Q: The target is ferrous iron transport protein A from Streptomyces.

Target sequence: MPSLNDSRPGTTVRITGIEPGRAGGSRRRLLEFGFVPGADVTVIARGATGGLLVGLGDARVALDSRTAGRLRWSR

Starting minibinder: SNNYPLNEPPGVTKLTEKEYKELVEMVKEGKSEKEIIKKIEEIALKNGKFDGRPPSYRRLDPRLLKAVIEFLKILLAAQ

Modelled complex:
């Protein structure tokens, strides 16, 4: 069950879902940003602390490792 | 009384290309980490929609802030 924490810079992955995490509020925010099933996410960079910078549509989205770990994808 | 331990700051933020470039310039200019964090939080507040939440929930998670600063430095060093 891969999450964005398992993704590699330079790849594009397709979101399959959002893990039920600590709180429902962050799920709503992720959906509002466009992390919906079927969305293509391009992984731009990974920080030393485990954070992730991704391309989503016309925007860059920064995620900490806890948030990235809740976004499942498939290839 | 607290049914929802949803008090953690968001661990995600969205940046436009212009906002990203502004942050990169701050790093090039040698701005302090504190100044860059203030700018990132201003961007998130301006671009976020905070309906019904207390102002204390409009700040970003410190882990996210550190990650954004690291991304800026890594990408700048690669230029």
């Amino acid at each position: 069950m891969p999450s964005l924490n398992d993704s590699r810079p330079g790849t594009t992955v397709r979101i399959t879902g959002i893990e039920p995490g600590r709180a429902g509020g962050s799920r709503r925010r992720l959906l509002e940003f466009g992390f919906v099933p079927g969305a293509d996410v391009t992984v731009i960079a990974r920080g030393a602390t485990g954070g992730l910078l991704v391309g989503l549509g016309d925007a860059r989205v920064a995620l900490d490792s806890r948030t990235a770990g809740r976004l499942r994808w498939s290839r | 009384s607290n049914n929802y331990p949803l008090n953690e700051p968001p661990g995600v933020t969205k940046l436009t290309e212009k906002e990203y470039k502004e942050l990169v310039e701050m790093v090039k200019e040698g701005k302090s980490e504190k100044e860059i964090i203030k700018k990132i939080e201003e961007i998130a507040l301006k671009n976020g929609k905070f309906d019904g939440r207390p102002p204390s929930y409009r700040r970003l998670d410190p882990r996210l802030l550190k990650a954004v600063i690291e991304f800026l430095k890594i990408l700048l060093a690669a230029q």

A: All structures and changes in binding here are computed predictions, with no measurement to confirm them.

Q: With the starting binder as the reference, what does G11->R do?

A: It is predicted to bind worse. Binder G11 sits in a loop, where its backbone hydrogen-bonds to target D64 and T67. The arginine design has no reliable modelled placement, but a long side chain plausibly hinders such a close backbone approach.

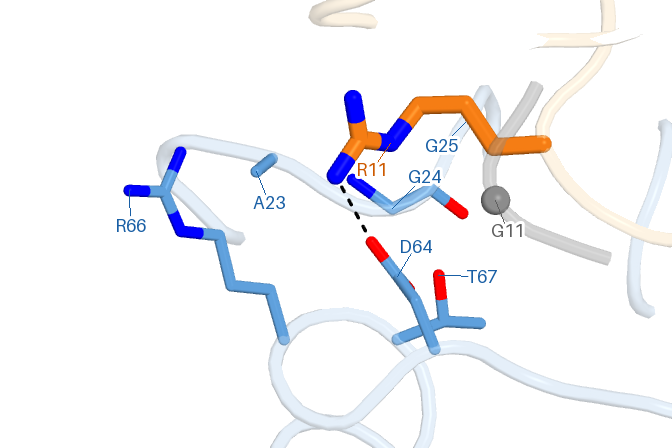
G11->R near target D64, R66 and T67, with the old side chain gray, the new one orange and target residues blue. In every panel, a dashed line is a polar contact in that particular model; some don't hold up in repeat predictions, and the text doesn't count them.

Q: What about L64->H, in the binder's third helix?

A: Predicted affinity decreases. The leucine rests against target A62, L63 and D64. Where histidine would sit is uncertain, though its flat, polar ring is probably a poor substitute for that packing.

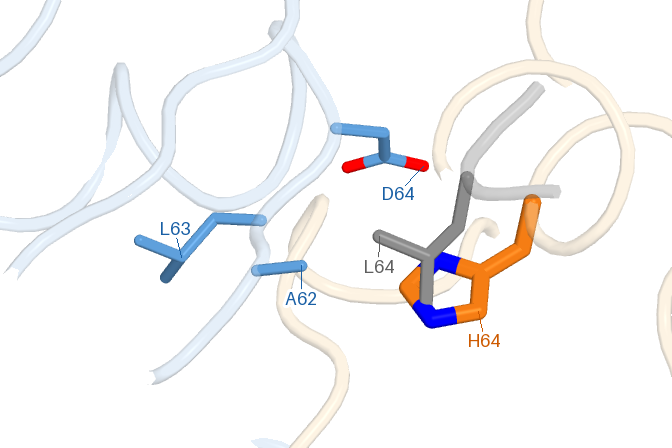
L64->H overlaid on the reference pose, beside target A62, L63 and D64.

Q: How does V12->K + K14->F fare, in the binder's strand?

A: It is predicted to bind far worse. In the reference, V12 contacts target R29, L30, F33 and L63, while K14 lies against target F33, A59 and V61. The new design cannot be placed with confidence. A charge in the largely hydrophobic site around binder position 12 is a likely cost, but neither swap is isolated.

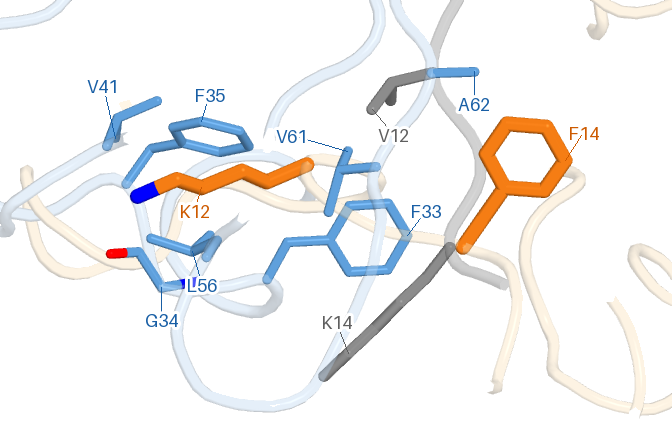
V12->K + K14->F overlaid on the reference pose, near target F33, F35 and V61.

Q: And L64->I?

A: The swap is predicted to be damaging, and its contacts are uncertain. Isoleucine is hydrophobic too, but branches closer to the backbone. Taken with histidine, this suggests that leucine's particular shape suits the helix or the surface at target A62, L63 and D64.

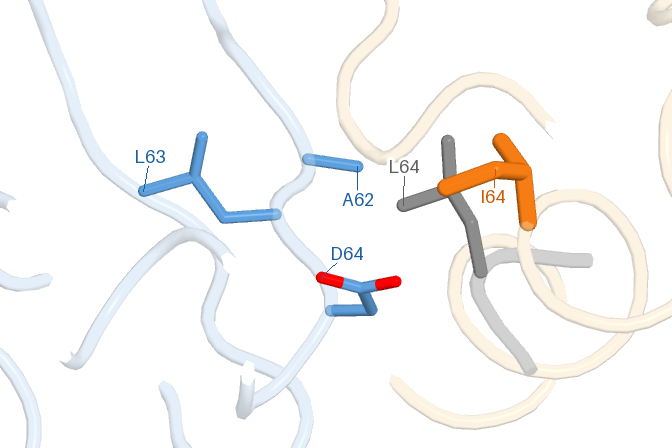
L64->I beside target A62, L63 and D64.

Q: What happens with E70->P?

A: This design is predicted to bind worse. Binder E70 reaches from the third helix to hydrogen-bond with the backbone of target A48. No dependable arrangement emerges for proline, which cannot make that side-chain bond and may also distort the helix.

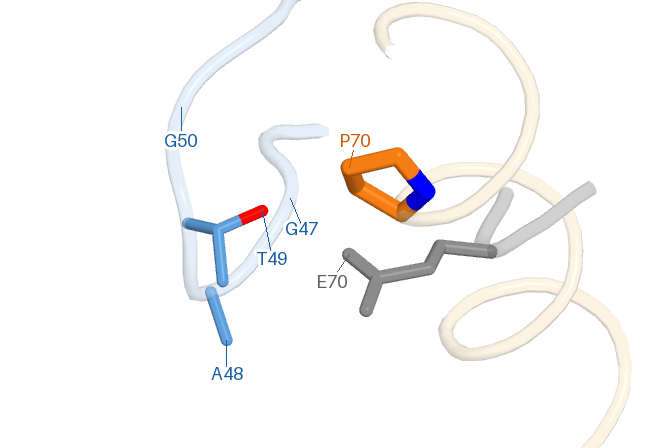
E70->P near target G47, A48 and T49.

Q: What about its neighbor, with F71->Q?

A: Predicted affinity falls. The binder's phenylalanine covers target A45, R46, G47, G51, L52 and L53. Glutamine's contacts are unresolved, but a polar amide presumably suits this patch less than a hydrophobic group does.

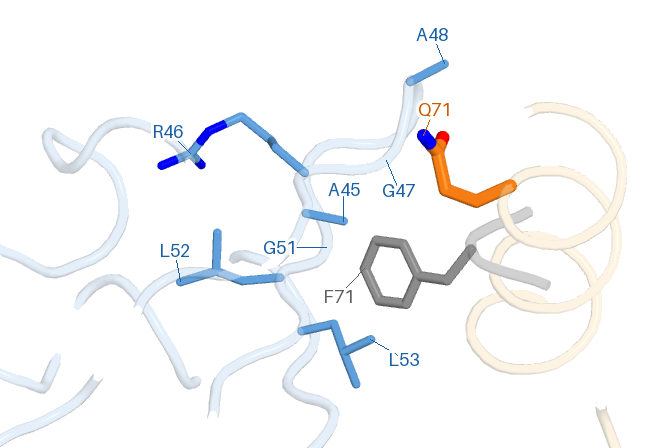
F71->Q overlaid on the reference pose, near target A45, R46, L52 and L53.

Q: What does R53->Y do?

A: Predicted binding is about the same. This binder loop arginine has no consistent partner on the target. Tyrosine adds a hydrogen bond to target R29, while binder V12 loses its contact with that residue, so the changes may cancel. The starting binder remains the reference.

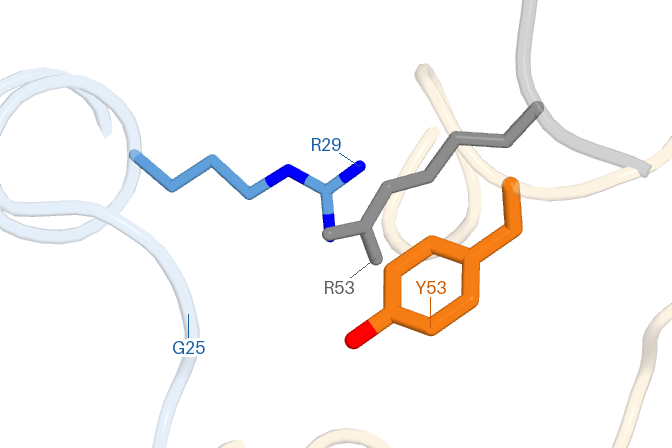
R53->Y near target G25 and R29.

Q: How about V12->I + L15->F?

A: It is predicted to bind far better and becomes the reference. Binder I12 keeps target F33 and L63, and trades R29 and L30 for G24, V61 and T67. Binder F15 retains the backbone hydrogen bond to target R60 and now also leans against that residue. Elsewhere, binder K14 hydrogen-bonds to the backbone of target F33, and binder K49 packs against F33. Larger hydrophobic groups seem to fill out the paired strands' interface, though neither swap can be credited alone.

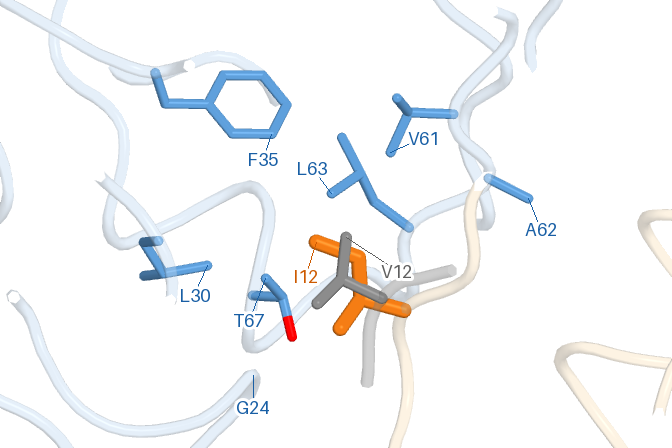
V12->I among target G24, V61, L63 and T67.

Q: On that reference, what does G11->H do?

A: Predicted affinity decreases. Histidine keeps the backbone bond to target D64 and adds packing there, while binder E17, Y20 and F71 gain contacts too. These gains do not explain the result; as with arginine, the loop may accommodate bulk poorly.

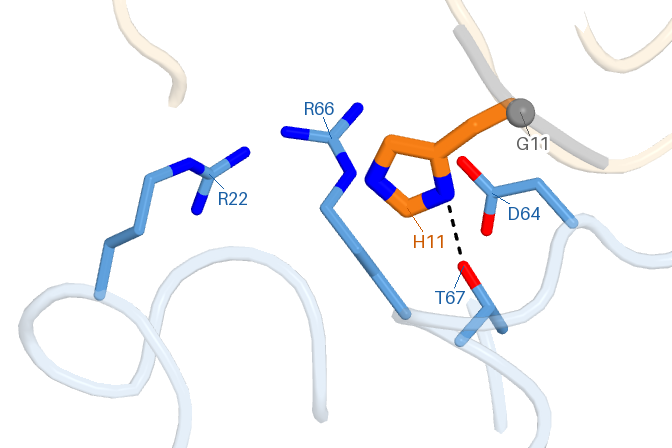
G11->H near target R22, D64, R66 and T67.

Q: And F71->I?

A: Predicted affinity increases greatly, and the swap is carried forward. Isoleucine touches the same target residues as the ring it replaces: A45, R46, G47, L52 and L53. Binder Y20 now meets target L53, binder D61 forms a salt bridge with target R66, and binder L64 meets target D64. Given the glutamine result, a compact side chain that stays hydrophobic may let the helix settle better.

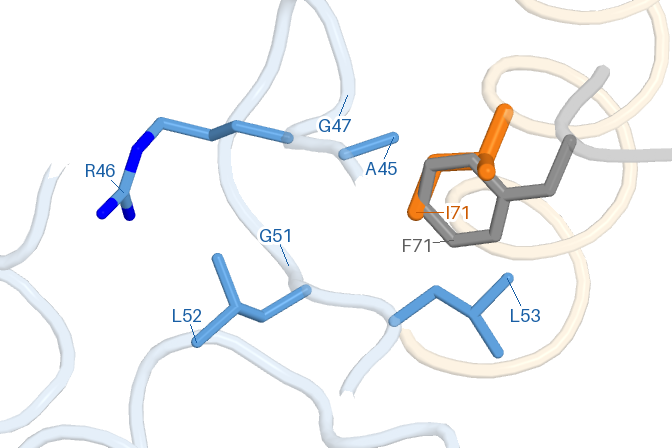
F71->I against target A45, R46, G47, L52 and L53.

Q: What comes of T13->M?

A: It is predicted to bind worse. The strand's backbone bond to target A62 survives, and binder F15 gains contact with A62. However, binder K49, L64 and I71 lose their respective contacts with target F33, D64 and A45. Threonine's branched shape favors strands and may help hold the wider interface in place.

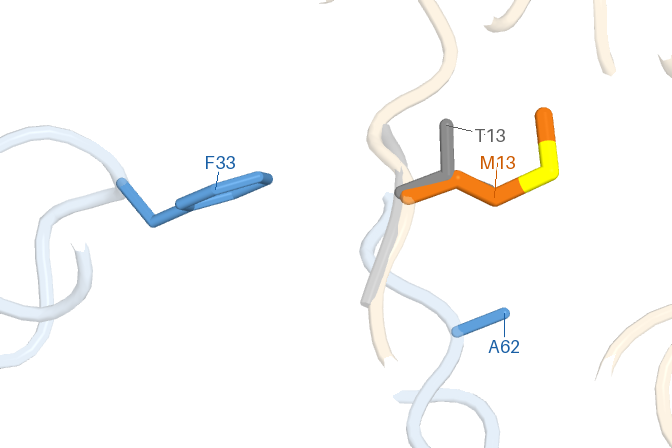
T13->M near target F33 and A62.

Q: What about F15->Y + K66->M?

A: The pair is predicted to be severely damaging. Binder Y15 keeps the backbone bond to target R60. In the third helix, K66 only grazes target T49, and methionine finds no lasting partner. Binder K49 also loses target F33, and binder D61 loses its salt bridge to target R66. The added hydroxyl may be unwelcome, but the two swaps' effects cannot be separated.

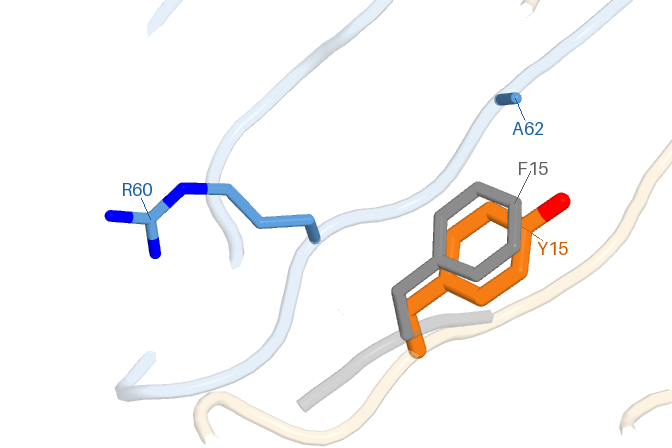
F15->Y beside target R60 and A62.

Q: How does G11->A compare?

A: It is predicted to be tolerated, leaving the reference as it is. Alanine keeps the backbone bond to target D64 and touches that residue, but the bond to target T67 goes, as do some contacts elsewhere, including binder E8's salt bridge to target R66. A methyl group apparently fits where arginine and histidine are too large.

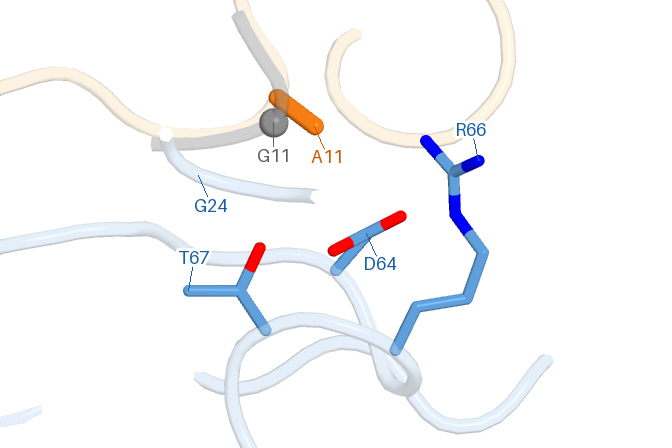
G11->A near target G24, D64, R66 and T67.

Q: What does K49->V do, in a binder loop?

A: It is predicted to be advantageous and joins the reference. Valine still contacts target F33, and its backbone now hydrogen-bonds to target R29. Binder E8 gains a salt bridge to target R22, and binder F15 gains target L53 and R60, although binder I71 and L75 lose target A45 and I44, respectively. A short hydrophobic group may seat this loop against the aromatic ring better than flexible lysine.

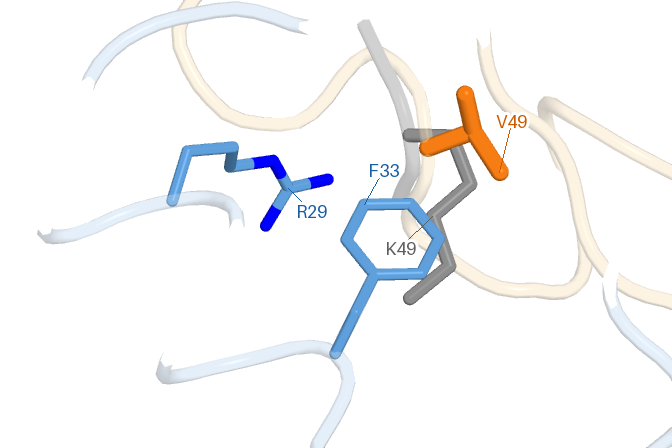
K49->V beside target R29 and F33.

Q: And K14->T?

A: Predicted affinity is essentially unchanged, so the reference keeps lysine. Threonine preserves contact with target F33 and exchanges packing against target V61 for a hydrogen bond to the backbone of target R60. Binder I71 and L75 regain target A45 and I44. A positive charge seems unnecessary here.

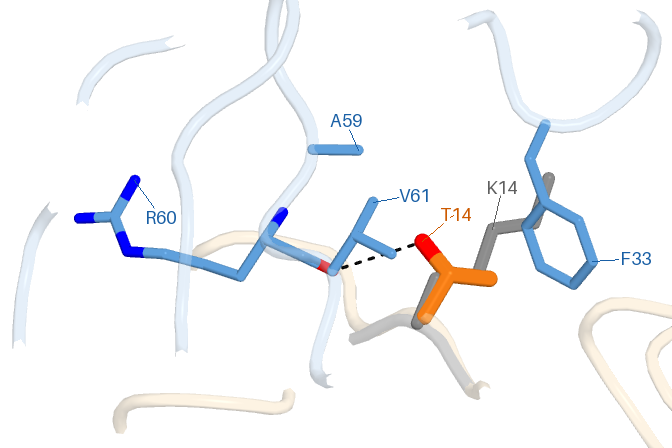
K14->T near target F33, R60 and V61.

Q: What about K14->T + D61->S?

A: This design is predicted to bind about as well as the reference and is not kept. Threonine behaves as before. In a binder loop, D61 bridges to target R66 but also lies near the negative target D64; serine instead hydrogen-bonds to D64. Removing an attraction and a repulsion together may leave little net effect.

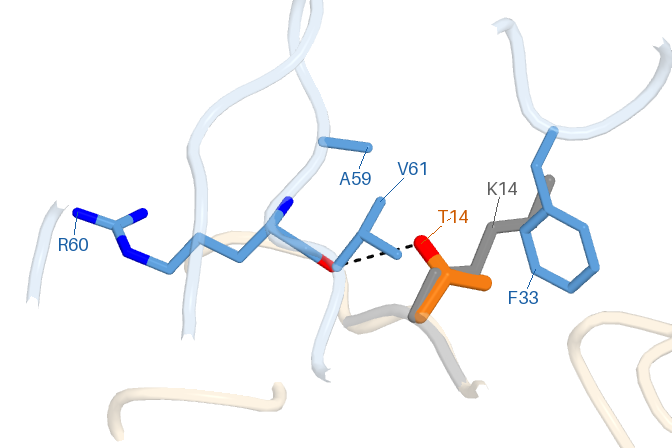
K14->T with target F33, A59, R60 and V61.

Q: What happens with R63->D, in the third helix?

A: The swap is predicted to be neutral, and the reference stands. Binder R63 touches target R66 despite their shared positive charge. Aspartate removes that repulsion but makes no stable contact, and binder D61 loses its bridge to R66. Other packing is both gained and lost, perhaps evening out.

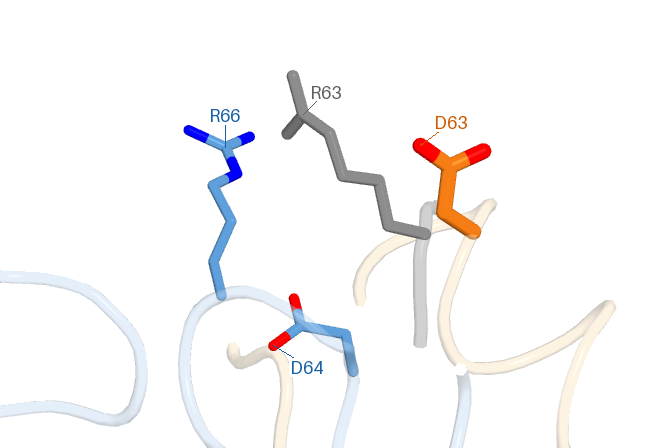
R63->D near target D64 and R66.

Q: Which design is best overall?

A: The one carrying V12->I + L15->F + K49->V + F71->I, which is predicted to bind far better than the start and has a confidently modelled interface.

Its sequence: SNNYPLNEPPGITKFTEKEYKELVEMVKEGKSEKEIIKKIEEIALKNGVFDGRPPSYRRLDPRLLKAVIEILKILLAAQ

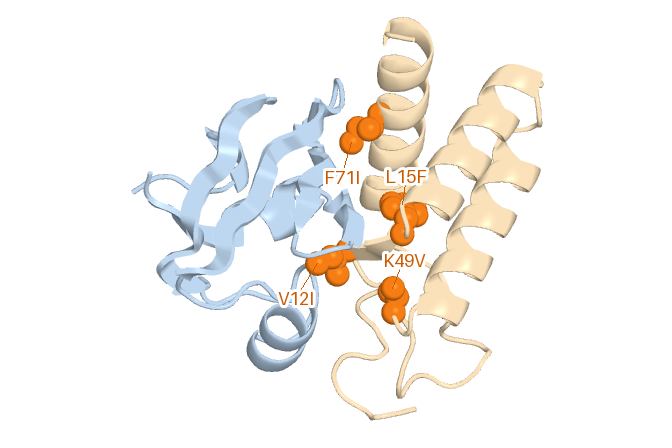
The final complex, with the target pale blue, the binder pale orange and side chains that differ from the start as orange spheres.

Q: What does this target want from a binder?

A: The predictions favor a binder whose backbone at positions 11, 13 and 15 pairs with target D64, A62 and R60. Position 11 does best small, as glycine or alanine, and 13 prefers threonine to methionine. Hydrophobic I12 and F15, favored as a pair, cover target F33, F35, V61 and L63, and target L53, R60 and A62, respectively. Valine suits binder position 49, against target F33.

In the binder's third helix, the predictions favor leucine at 64, glutamate at 70 to bond with target A48 and T49, and compact, hydrophobic isoleucine at 71 beside target L52 and L53. Binder positions 14, 53, 61 and 63 allow some variation. The predictions argue against bulk at 11, histidine or isoleucine at 64, proline at 70 and a polar amide at 71, and most strongly against V12->K + K14->F and F15->Y + K66->M.